# A minibinder on the flank of a Mesotoga serine protease

The surface this binder covers is a broad stretch of strands and loops, rich in aromatic and aliphatic side chains and edged by short helices. It belongs to a serine protease from Mesotoga sp., possibly just one domain of the protein. The binder has 63 residues, arranged as three helices and a short tail. Every structure and binding effect here comes from computational prediction, and none has been measured.

Target sequence: MFSEAFRIAGQFTRPVVVLTRSGLGKVNATCGTFMILNREGWIITVAHLWQSYFMYRQQQAKQDIEPEKKIENHSFWWGGDGKVLKDIKPFPEFDLIIGRLEPFDPEEIFEYPVFATVDELKIGSSLCRIGYPFSRIRASFDEKNSRFIMDGKSLPSLYPIDGIYTRTVEAPAFKGAKNVTKFIETSSPGLLG

Starting binder: SSSDFDELAKLLKKFSEHVEDMTDEERKKLFKDIEKALKKIAKSSSSKFSIFSFIMAAAVSNS

The two are predicted to dock like this:
Amino acid sequence: MFSEAFRIAGQFTRPVVVLTRSGLGKVNATCGTFMILNREGWIITVAHLWQSYFMYRQQQAKQDIEPEKKIENHSFWWGGDGKVLKDIKPFPEFDLIIGRLEPFDPEEIFEYPVFATVDELKIGSSLCRIGYPFSRIRASFDEKNSRFIMDGKSLPSLYPIDGIYTRTVEAPAFKGAKNVTKFIETSSPGLLG
Amino acid sequence: SSSDFDELAKLLKKFSEHVEDMTDEERKKLFKDIEKALKKIAKSSSSKFSIFSFIMAAAVSNS
Repeated sequence: MFSEAFRIAGQFTRPVVVLTRSGLGKVNATCGTFMILNREGWIITVAHLWQSYFMYRQQQAKQDIEPEKKIENHSFWWGGDGKVLKDIKPFPEFDLIIGRLEPFDPEEIFEYPVFATVDELKIGSSLCRIGYPFSRIRASFDEKNSRFIMDGKSLPSLYPIDGIYTRTVEAPAFKGAKNVTKFIETSSPGLLG
Repeated sequence: SSSDFDELAKLLKKFSEHVEDMTDEERKKLFKDIEKALKKIAKSSSSKFSIFSFIMAAAVSNS
């Protein structure tokens, strides 16, 4: 159990929920993870959470989408009601997005992340992954007000990946390479968010 | 050691520690430097490597 690392990471790690409603009225909720970087409310997350948003925007210009595949409504929930992401800087080739959470109260976070370099990495108890891989989000769509309603009792819980064990491995990036690249090796139980 | 990943970690550390004091020009330069570091990593790494997983591990390991 990575109890101290889990406690500290829980200060700056939050769930993001992507909500869609199809042309047939089906509501889908997908949970991902974002990390709060600093007191100004800048965050980092994976860009692939935005795939449905880009499909939603593209589909608004088209008429021939099957109703089941069409996205009629789209929203993000950034770990709290009324929060939006602004000043978005996408790095799509690397599956990353950086943005600024608004509103943000910096006093809600008692410990912000401090990033190690590879040379500063502490092998063993300090290397773990956490996230929201199995959160079952229940949501519906209020058609009168055109908004998503999340079941507050189904809000995601932070989930440590027990038994994850990391080490730094030096190996060629490919067979025959003349140089050695450091890799972070993890033993994953298949519980990834 | 992989200096490309060290450069990314250094830039993120700078971002987490100093962004409150940055001018708009300094912030634009930092994002540009982050993009440069990411491009170097992409050239030297397979597509199987998750950069987000590395960033999270680096942040958690320092606790």

Each candidate carries one or more swaps and is compared with the template, the best design so far.

## The tail and the aromatic contacts

The first candidate is p.Val60Ser, in the binder's tail, where valine rests against target Cys128. The complex is predicted to be looser than the template's. No reliable placement emerges for the variant, so its contacts are unknown, but a small polar serine plausibly gives up useful nonpolar contact.

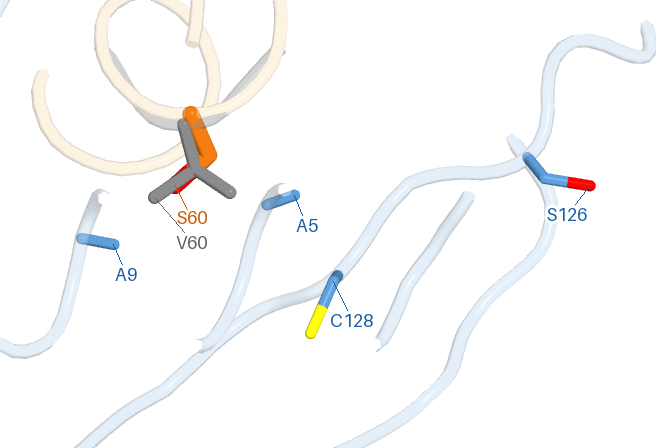
Binder p.Val60Ser near target Ser126 and Cys128, with the old side chain gray, the new one orange and target residues blue. Each close-up shows one of several predicted models, with close polar atoms joined by dashes; the discussion ignores those that don't recur across predictions.

Next comes p.Lys13Ile + p.Phe31Ile + p.Phe52Tyr. Binder Lys13, in helix 1, grazes target Phe115; Phe31, in helix 2, meets target Trp42, Lys89 and Ile98; and Phe52, in helix 3, sits against target Ile44, Thr45, Val46 and Leu96. This variant is expected to bind worse, and its position on the target is uncertain. Tyrosine's hydroxyl may be awkward in a largely nonpolar site, though any of the three swaps could be responsible.

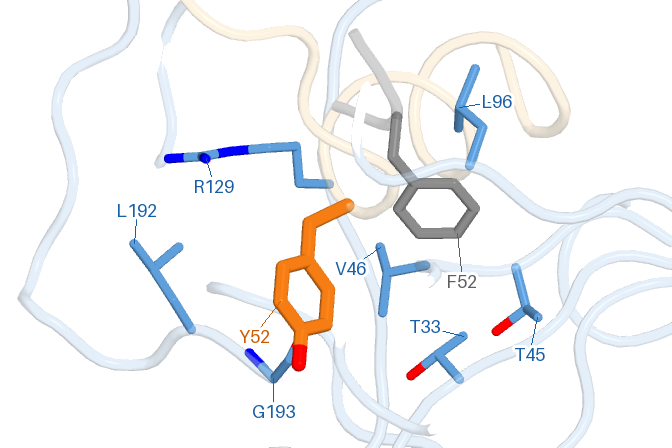
Binder p.Phe52Tyr, overlaid on the template's pose, near target Thr45, Val46 and Leu96.

In p.Leu12Pro + p.Leu38Thr + p.Phe52Ser, the same phenylalanine changes along with two binder leucines. Leu12 touches target Phe115, and Leu38, in helix 2, touches target Phe91, Phe94 and Leu96. Against the template, the prediction reads worse, with no dependable pose. Proline tends to break helices and the other swaps shrink hydrophobic contacts, so there are several possible causes.

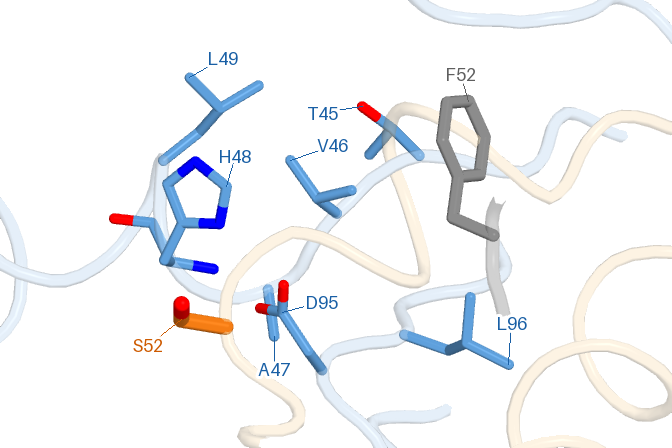
Binder p.Phe52Ser, overlaid on the template's pose, near target Thr45, Val46 and Leu96.

The swap p.Phe15Val replaces a helix 1 ring that lies against target Leu37, Trp42 and Ile98, while its backbone hydrogen-bonds to target Asn38. With valine, the complex is predicted to form less readily. Its geometry is unresolved, but valine is probably too short to span those three hydrophobic residues.

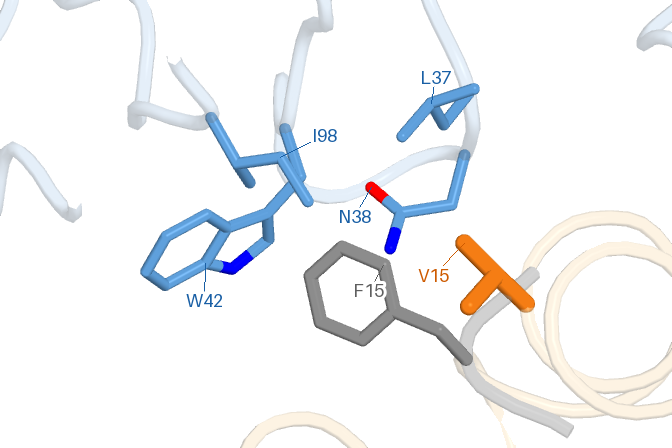
Binder p.Phe15Val with target Leu37, Asn38, Trp42 and Ile98.

With p.Phe52Val, the ring covering target Ile44, Thr45, Val46 and Leu96 changes on its own. The computed outcome is a loss of binding, without a clear docking position. Valine is still hydrophobic, so the site appears to need phenylalanine's size and shape too, a reading that also fits the tyrosine and serine candidates.

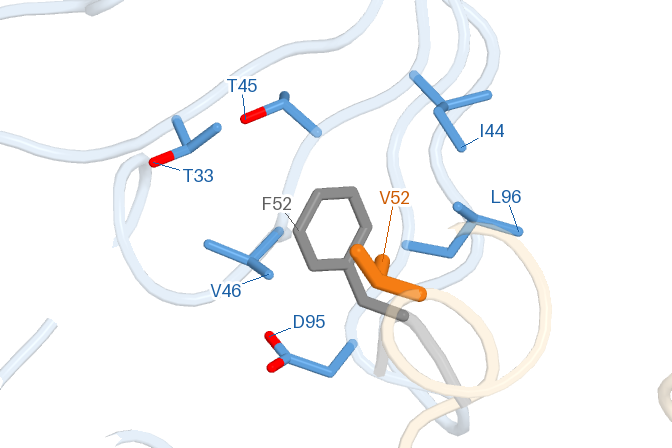
Binder p.Phe52Val with target Ile44, Thr45, Val46 and Leu96.

## The Phe91 and Phe115 patches of the target

The candidate p.Leu38Trp enlarges the binder side chain nestled among target Phe91, Phe94 and Leu96. Relative to the template, the predicted interaction is weaker, and no convincing arrangement appears. The rigid indole may not fit where leucine does.

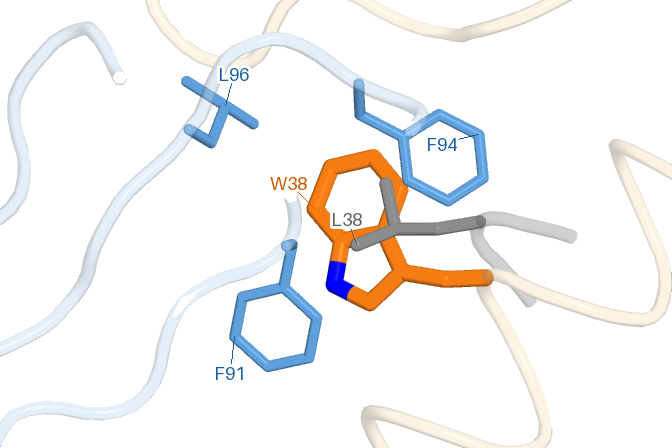
Binder p.Leu38Trp with target Phe91, Phe94 and Leu96.

In the tail, p.Ala59Lys replaces a methyl group touching target Phe12 and Phe115. The resulting complex is likely looser, according to the prediction, and its pose is in doubt. Burying a charged amine beside two phenylalanines would be costly, which may explain the result.

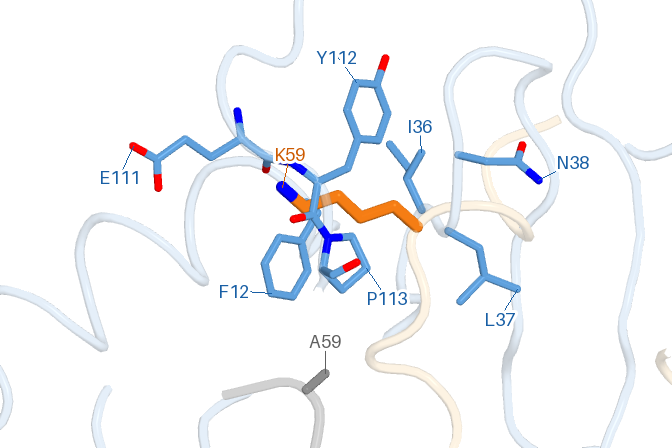
Binder p.Ala59Lys, overlaid on the template's pose, near target Phe12, Leu37 and Pro113.

Back in helix 2, p.Ile34Thr alters a residue leaning on target Phe91. This one is modelled as a poorer binder, with no settled placement. Threonine keeps isoleucine's branching but is smaller and more polar, so it probably covers the ring less well.

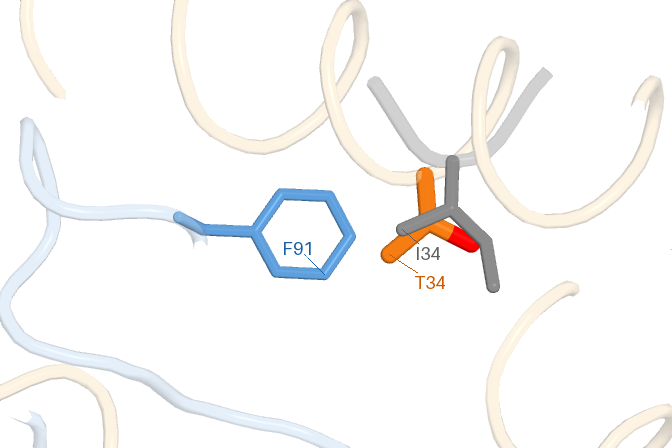
Binder p.Ile34Thr beside target Phe91.

The next set is p.Glu35Gly + p.Leu38Met + p.Asn62Gly. Binder Glu35 touches target Phe91, and Leu38 touches that ring plus Phe94 and Leu96. In the tail, Asn62 contacts target Val114 and Ala116 and hydrogen-bonds to the Val114 backbone. The computed comparison comes out worse, and the new contacts cannot be read reliably. Glycine removes side-chain contacts and can loosen a helix, so methionine cannot be judged separately.

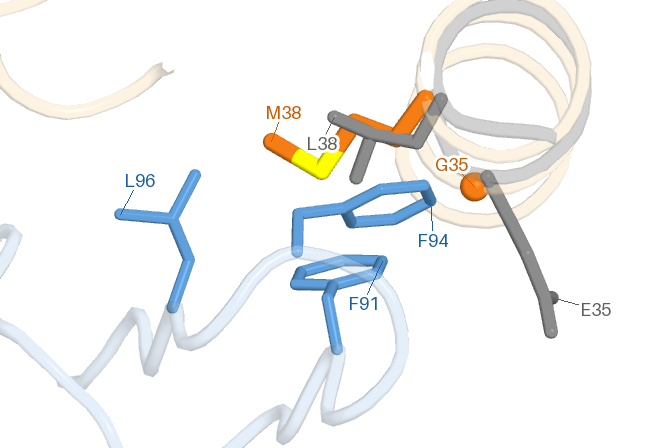
Binder p.Leu38Met and p.Glu35Gly with target Phe91, Phe94 and Leu96.

Alone, p.Leu38Lys puts a charge in leucine's place against target Phe91, Phe94 and Leu96. The complex is expected to form less readily, and no trustworthy pose results. This hydrophobic cluster probably offers little to compensate for stripping water from the amine.

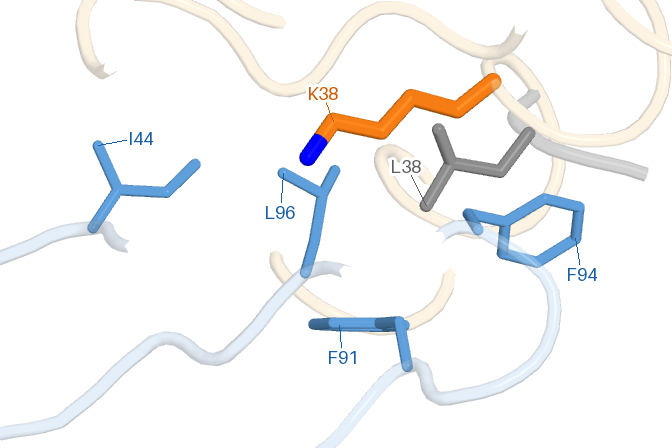
Binder p.Leu38Lys, overlaid on the template's pose, near target Phe91, Phe94 and Leu96.

The combination p.Phe5Ile + p.Asp6Ala + p.Leu38Ile changes that leucine and the start of helix 1. Binder Phe5 just brushes target Val118, while Asp6 touches it, hydrogen-bonds to its backbone and lies near the like-charged target Asp119. The outcome is a predicted loss of binding, with the docking left uncertain. Alanine removes the possible repulsion but also the hydrogen-bonding group, and isoleucine branches differently from leucine; their shares cannot be separated.

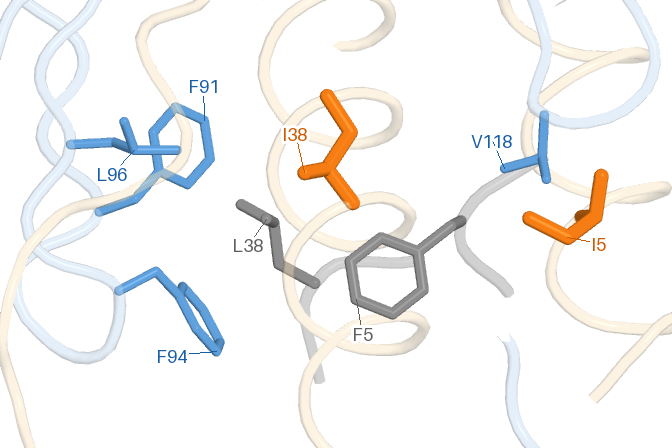
Binder p.Phe5Ile and p.Leu38Ile, overlaid on the template's pose, with target Val118, Phe91, Phe94 and Leu96.

At the end of helix 3, p.Ala58Arg changes a residue whose backbone hydrogen-bonds to that of target Ala116. The modelled interaction is weaker than the template's, and the binder finds no well-defined position. A backbone bond does not require alanine, so the trouble may be arginine's charge near hydrophobic target residues such as Phe115.

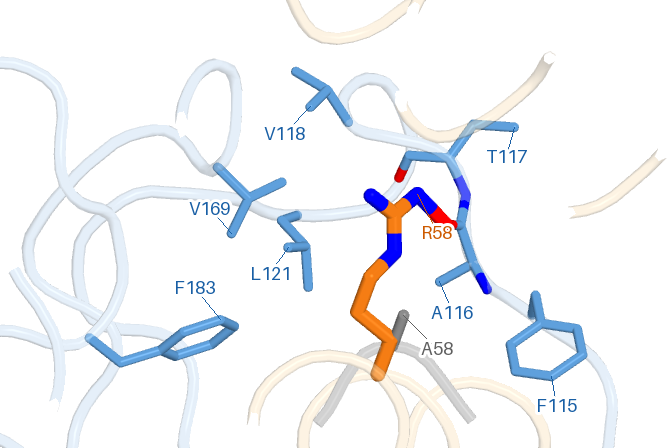
Binder p.Ala58Arg near target Phe115, Ala116, Val118 and Leu121.

## Along the target's Trp42 and the Phe115 loop

In p.Ser1Ala + p.Phe15Trp + p.Ser61Arg, binder Ser1 starts with no consistent target contact. Phe15 lies on target Leu37, Trp42 and Ile98, and Ser61 skims target Leu121, Ser126 and Leu127. The prediction is a looser complex of uncertain geometry. Tryptophan may crowd its site, or arginine may disturb the tail.

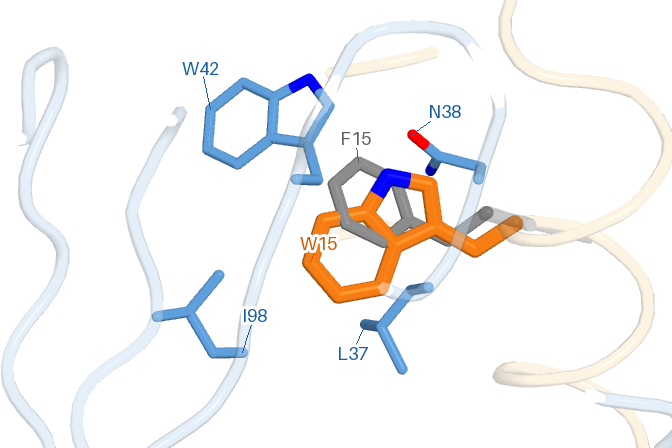
Binder p.Phe15Trp with target Leu37, Asn38, Trp42 and Ile98.

The swap p.Lys13Arg keeps the positive charge at a helix 1 position that only grazes target Phe115. This variant is predicted to bind far better, and it becomes the template. Arg13 hydrogen-bonds to the backbone of target Phe115 and forms a salt bridge with target Glu120. Elsewhere, binder Asp6 gains contact with target Thr117, and binder Ser16 hydrogen-bonds to the backbone of target Leu37. Arginine's broad guanidinium group can serve two partners at once, which probably helps fix helix 1 in place.

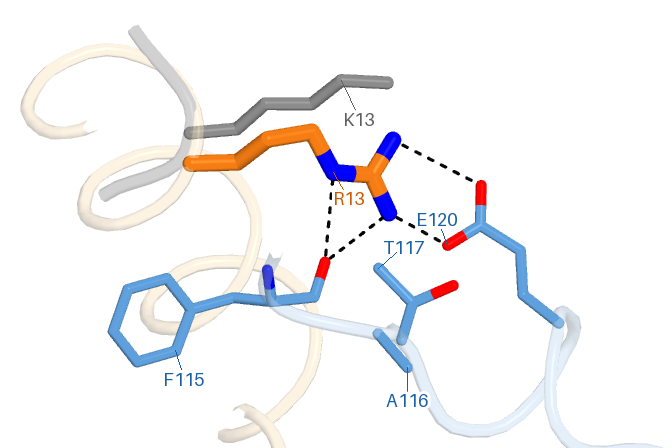
Binder p.Lys13Arg with target Phe115, Ala116, Thr117 and Glu120.

On this template, p.Arg27Gln changes a helix 2 residue lying against target Trp42. The computed result is far worse. Glutamine scarcely reaches the ring, suggesting that arginine's length, and perhaps a cation–π attraction, matter here.

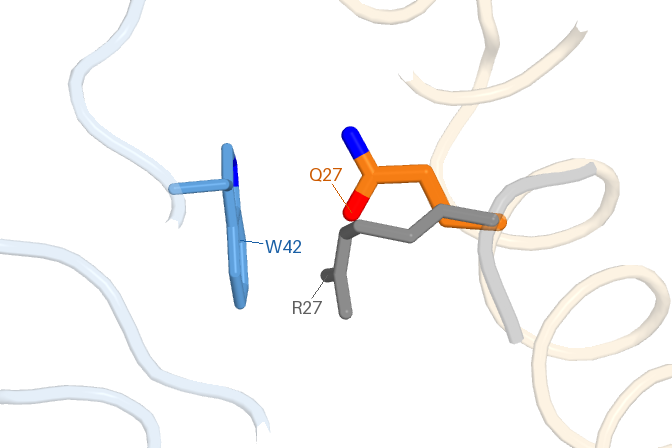
Binder p.Arg27Gln beside target Trp42.

## The end of helix 3 and the face of helix 2

With p.Met56Gln, an amide replaces a helix 3 side chain touching target Met35 and Ile130. The complex is predicted to form more readily, and the swap is carried forward. Gln56 hydrogen-bonds to the backbone of target Ile130, and binder Ala57 now meets target Arg129, although binder Asn62 loses its hydrogen bond to target Val114 and its contact with Ala116. Glutamine has roughly methionine's reach and probably helps by satisfying a backbone group that methionine leaves without a binder partner.

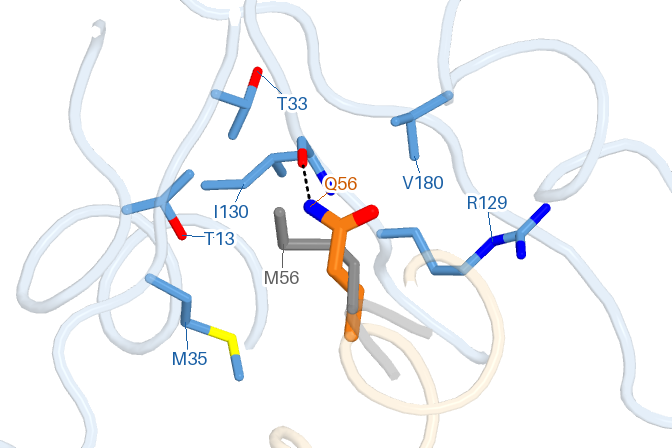
Binder p.Met56Gln with target Met35, Arg129 and Ile130.

Next is p.Ala58Met + p.Ala59Met + p.Asn62Lys. In the template, binder Ala58 pairs with the backbone of target Ala116. Ala59 pairs with that of target Val114 and touches target Phe12, Met35 and Phe115, while Asn62 only brushes target Ile8. The outcome is a predicted gain in binding, and all three swaps join the template.

Met58 keeps its backbone bond and adds contact with target Phe115. Met59 retains the hydrophobic contacts and adds target Pro113, but loses its backbone bond; Lys62 lightly touches target Val114. The binder also shifts: its Phe5 settles on target Thr117, Val118 and Leu121, its Asp6 loses packing on Val118 and moves away from Asp119, and its Ala9 leaves Thr117. No single swap can take the credit, but the earlier arginine and lysine results suggest that positions 58 and 59 accept long side chains more readily when they are nonpolar.

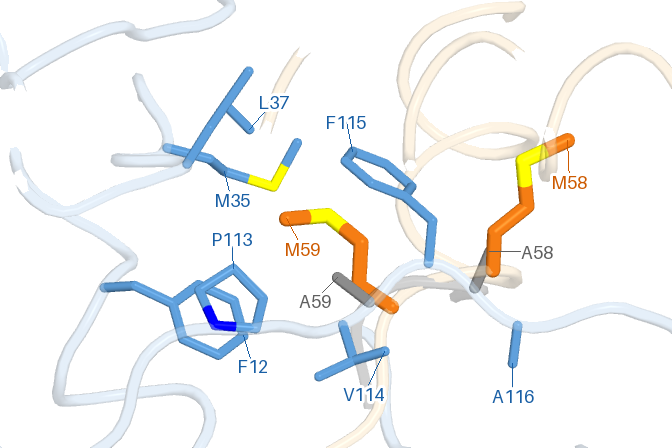
Binder p.Ala59Met and p.Ala58Met with target Phe12, Met35, Pro113, Phe115 and Ala116.

The candidate p.Phe31Tyr adds a hydroxyl to a helix 2 ring that now contacts target Lys89, Phe91 and Ile98. The predicted interaction is neither stronger nor weaker, so the template stays. Tyrosine touches the same three residues, and its hydroxyl appears to be tolerated without adding anything.

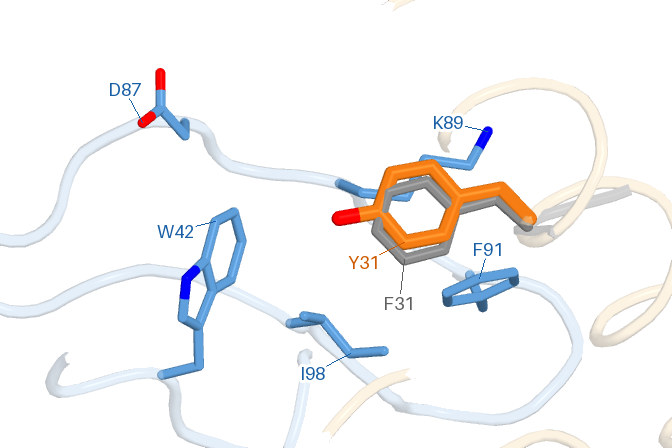
Binder p.Phe31Tyr with target Lys89, Phe91 and Ile98.

## The whole interface

The best design carries p.Lys13Arg + p.Met56Gln + p.Ala58Met + p.Ala59Met + p.Asn62Lys. It is predicted to bind far better than the starting design, with a confidently modelled interface.

Final binder: SSSDFDELAKLLRKFSEHVEDMTDEERKKLFKDIEKALKKIAKSSSSKFSIFSFIQAMMVSKS

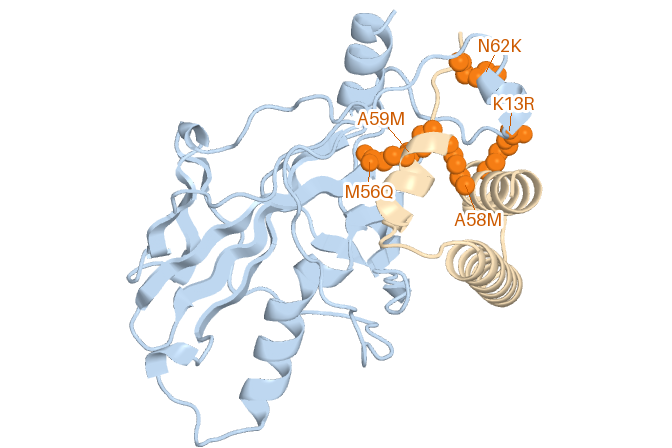
The final complex, with the target pale blue, the binder pale orange and side chains that differ from the start as orange spheres.

The predictions favor a closely fitted hydrophobic center. That means binder Phe15 on target Leu37, Trp42 and Ile98; Phe52 on target Ile44 through Val46 and Leu96; and Ile34 and Leu38 on the patch around target Phe91. Binder position 31 takes either phenylalanine or tyrosine. Near the tail, the favored set is Met58 and Met59 against target Phe115, though these were only tested together and with Lys62, followed by a nonpolar Val60.

Around that center, the predictions favor polar side chains with specific partners: binder Arg13 for the target's Phe115 backbone and Glu120, Arg27 for target Trp42, and Gln56 for the target's Ile130 backbone. They disfavor shrinking binder Phe15 or Phe52, enlarging Leu38 to tryptophan, trading Arg27 for glutamine, placing small polar residues at 34 or 60, and putting positive charge at 38, 58 or 59.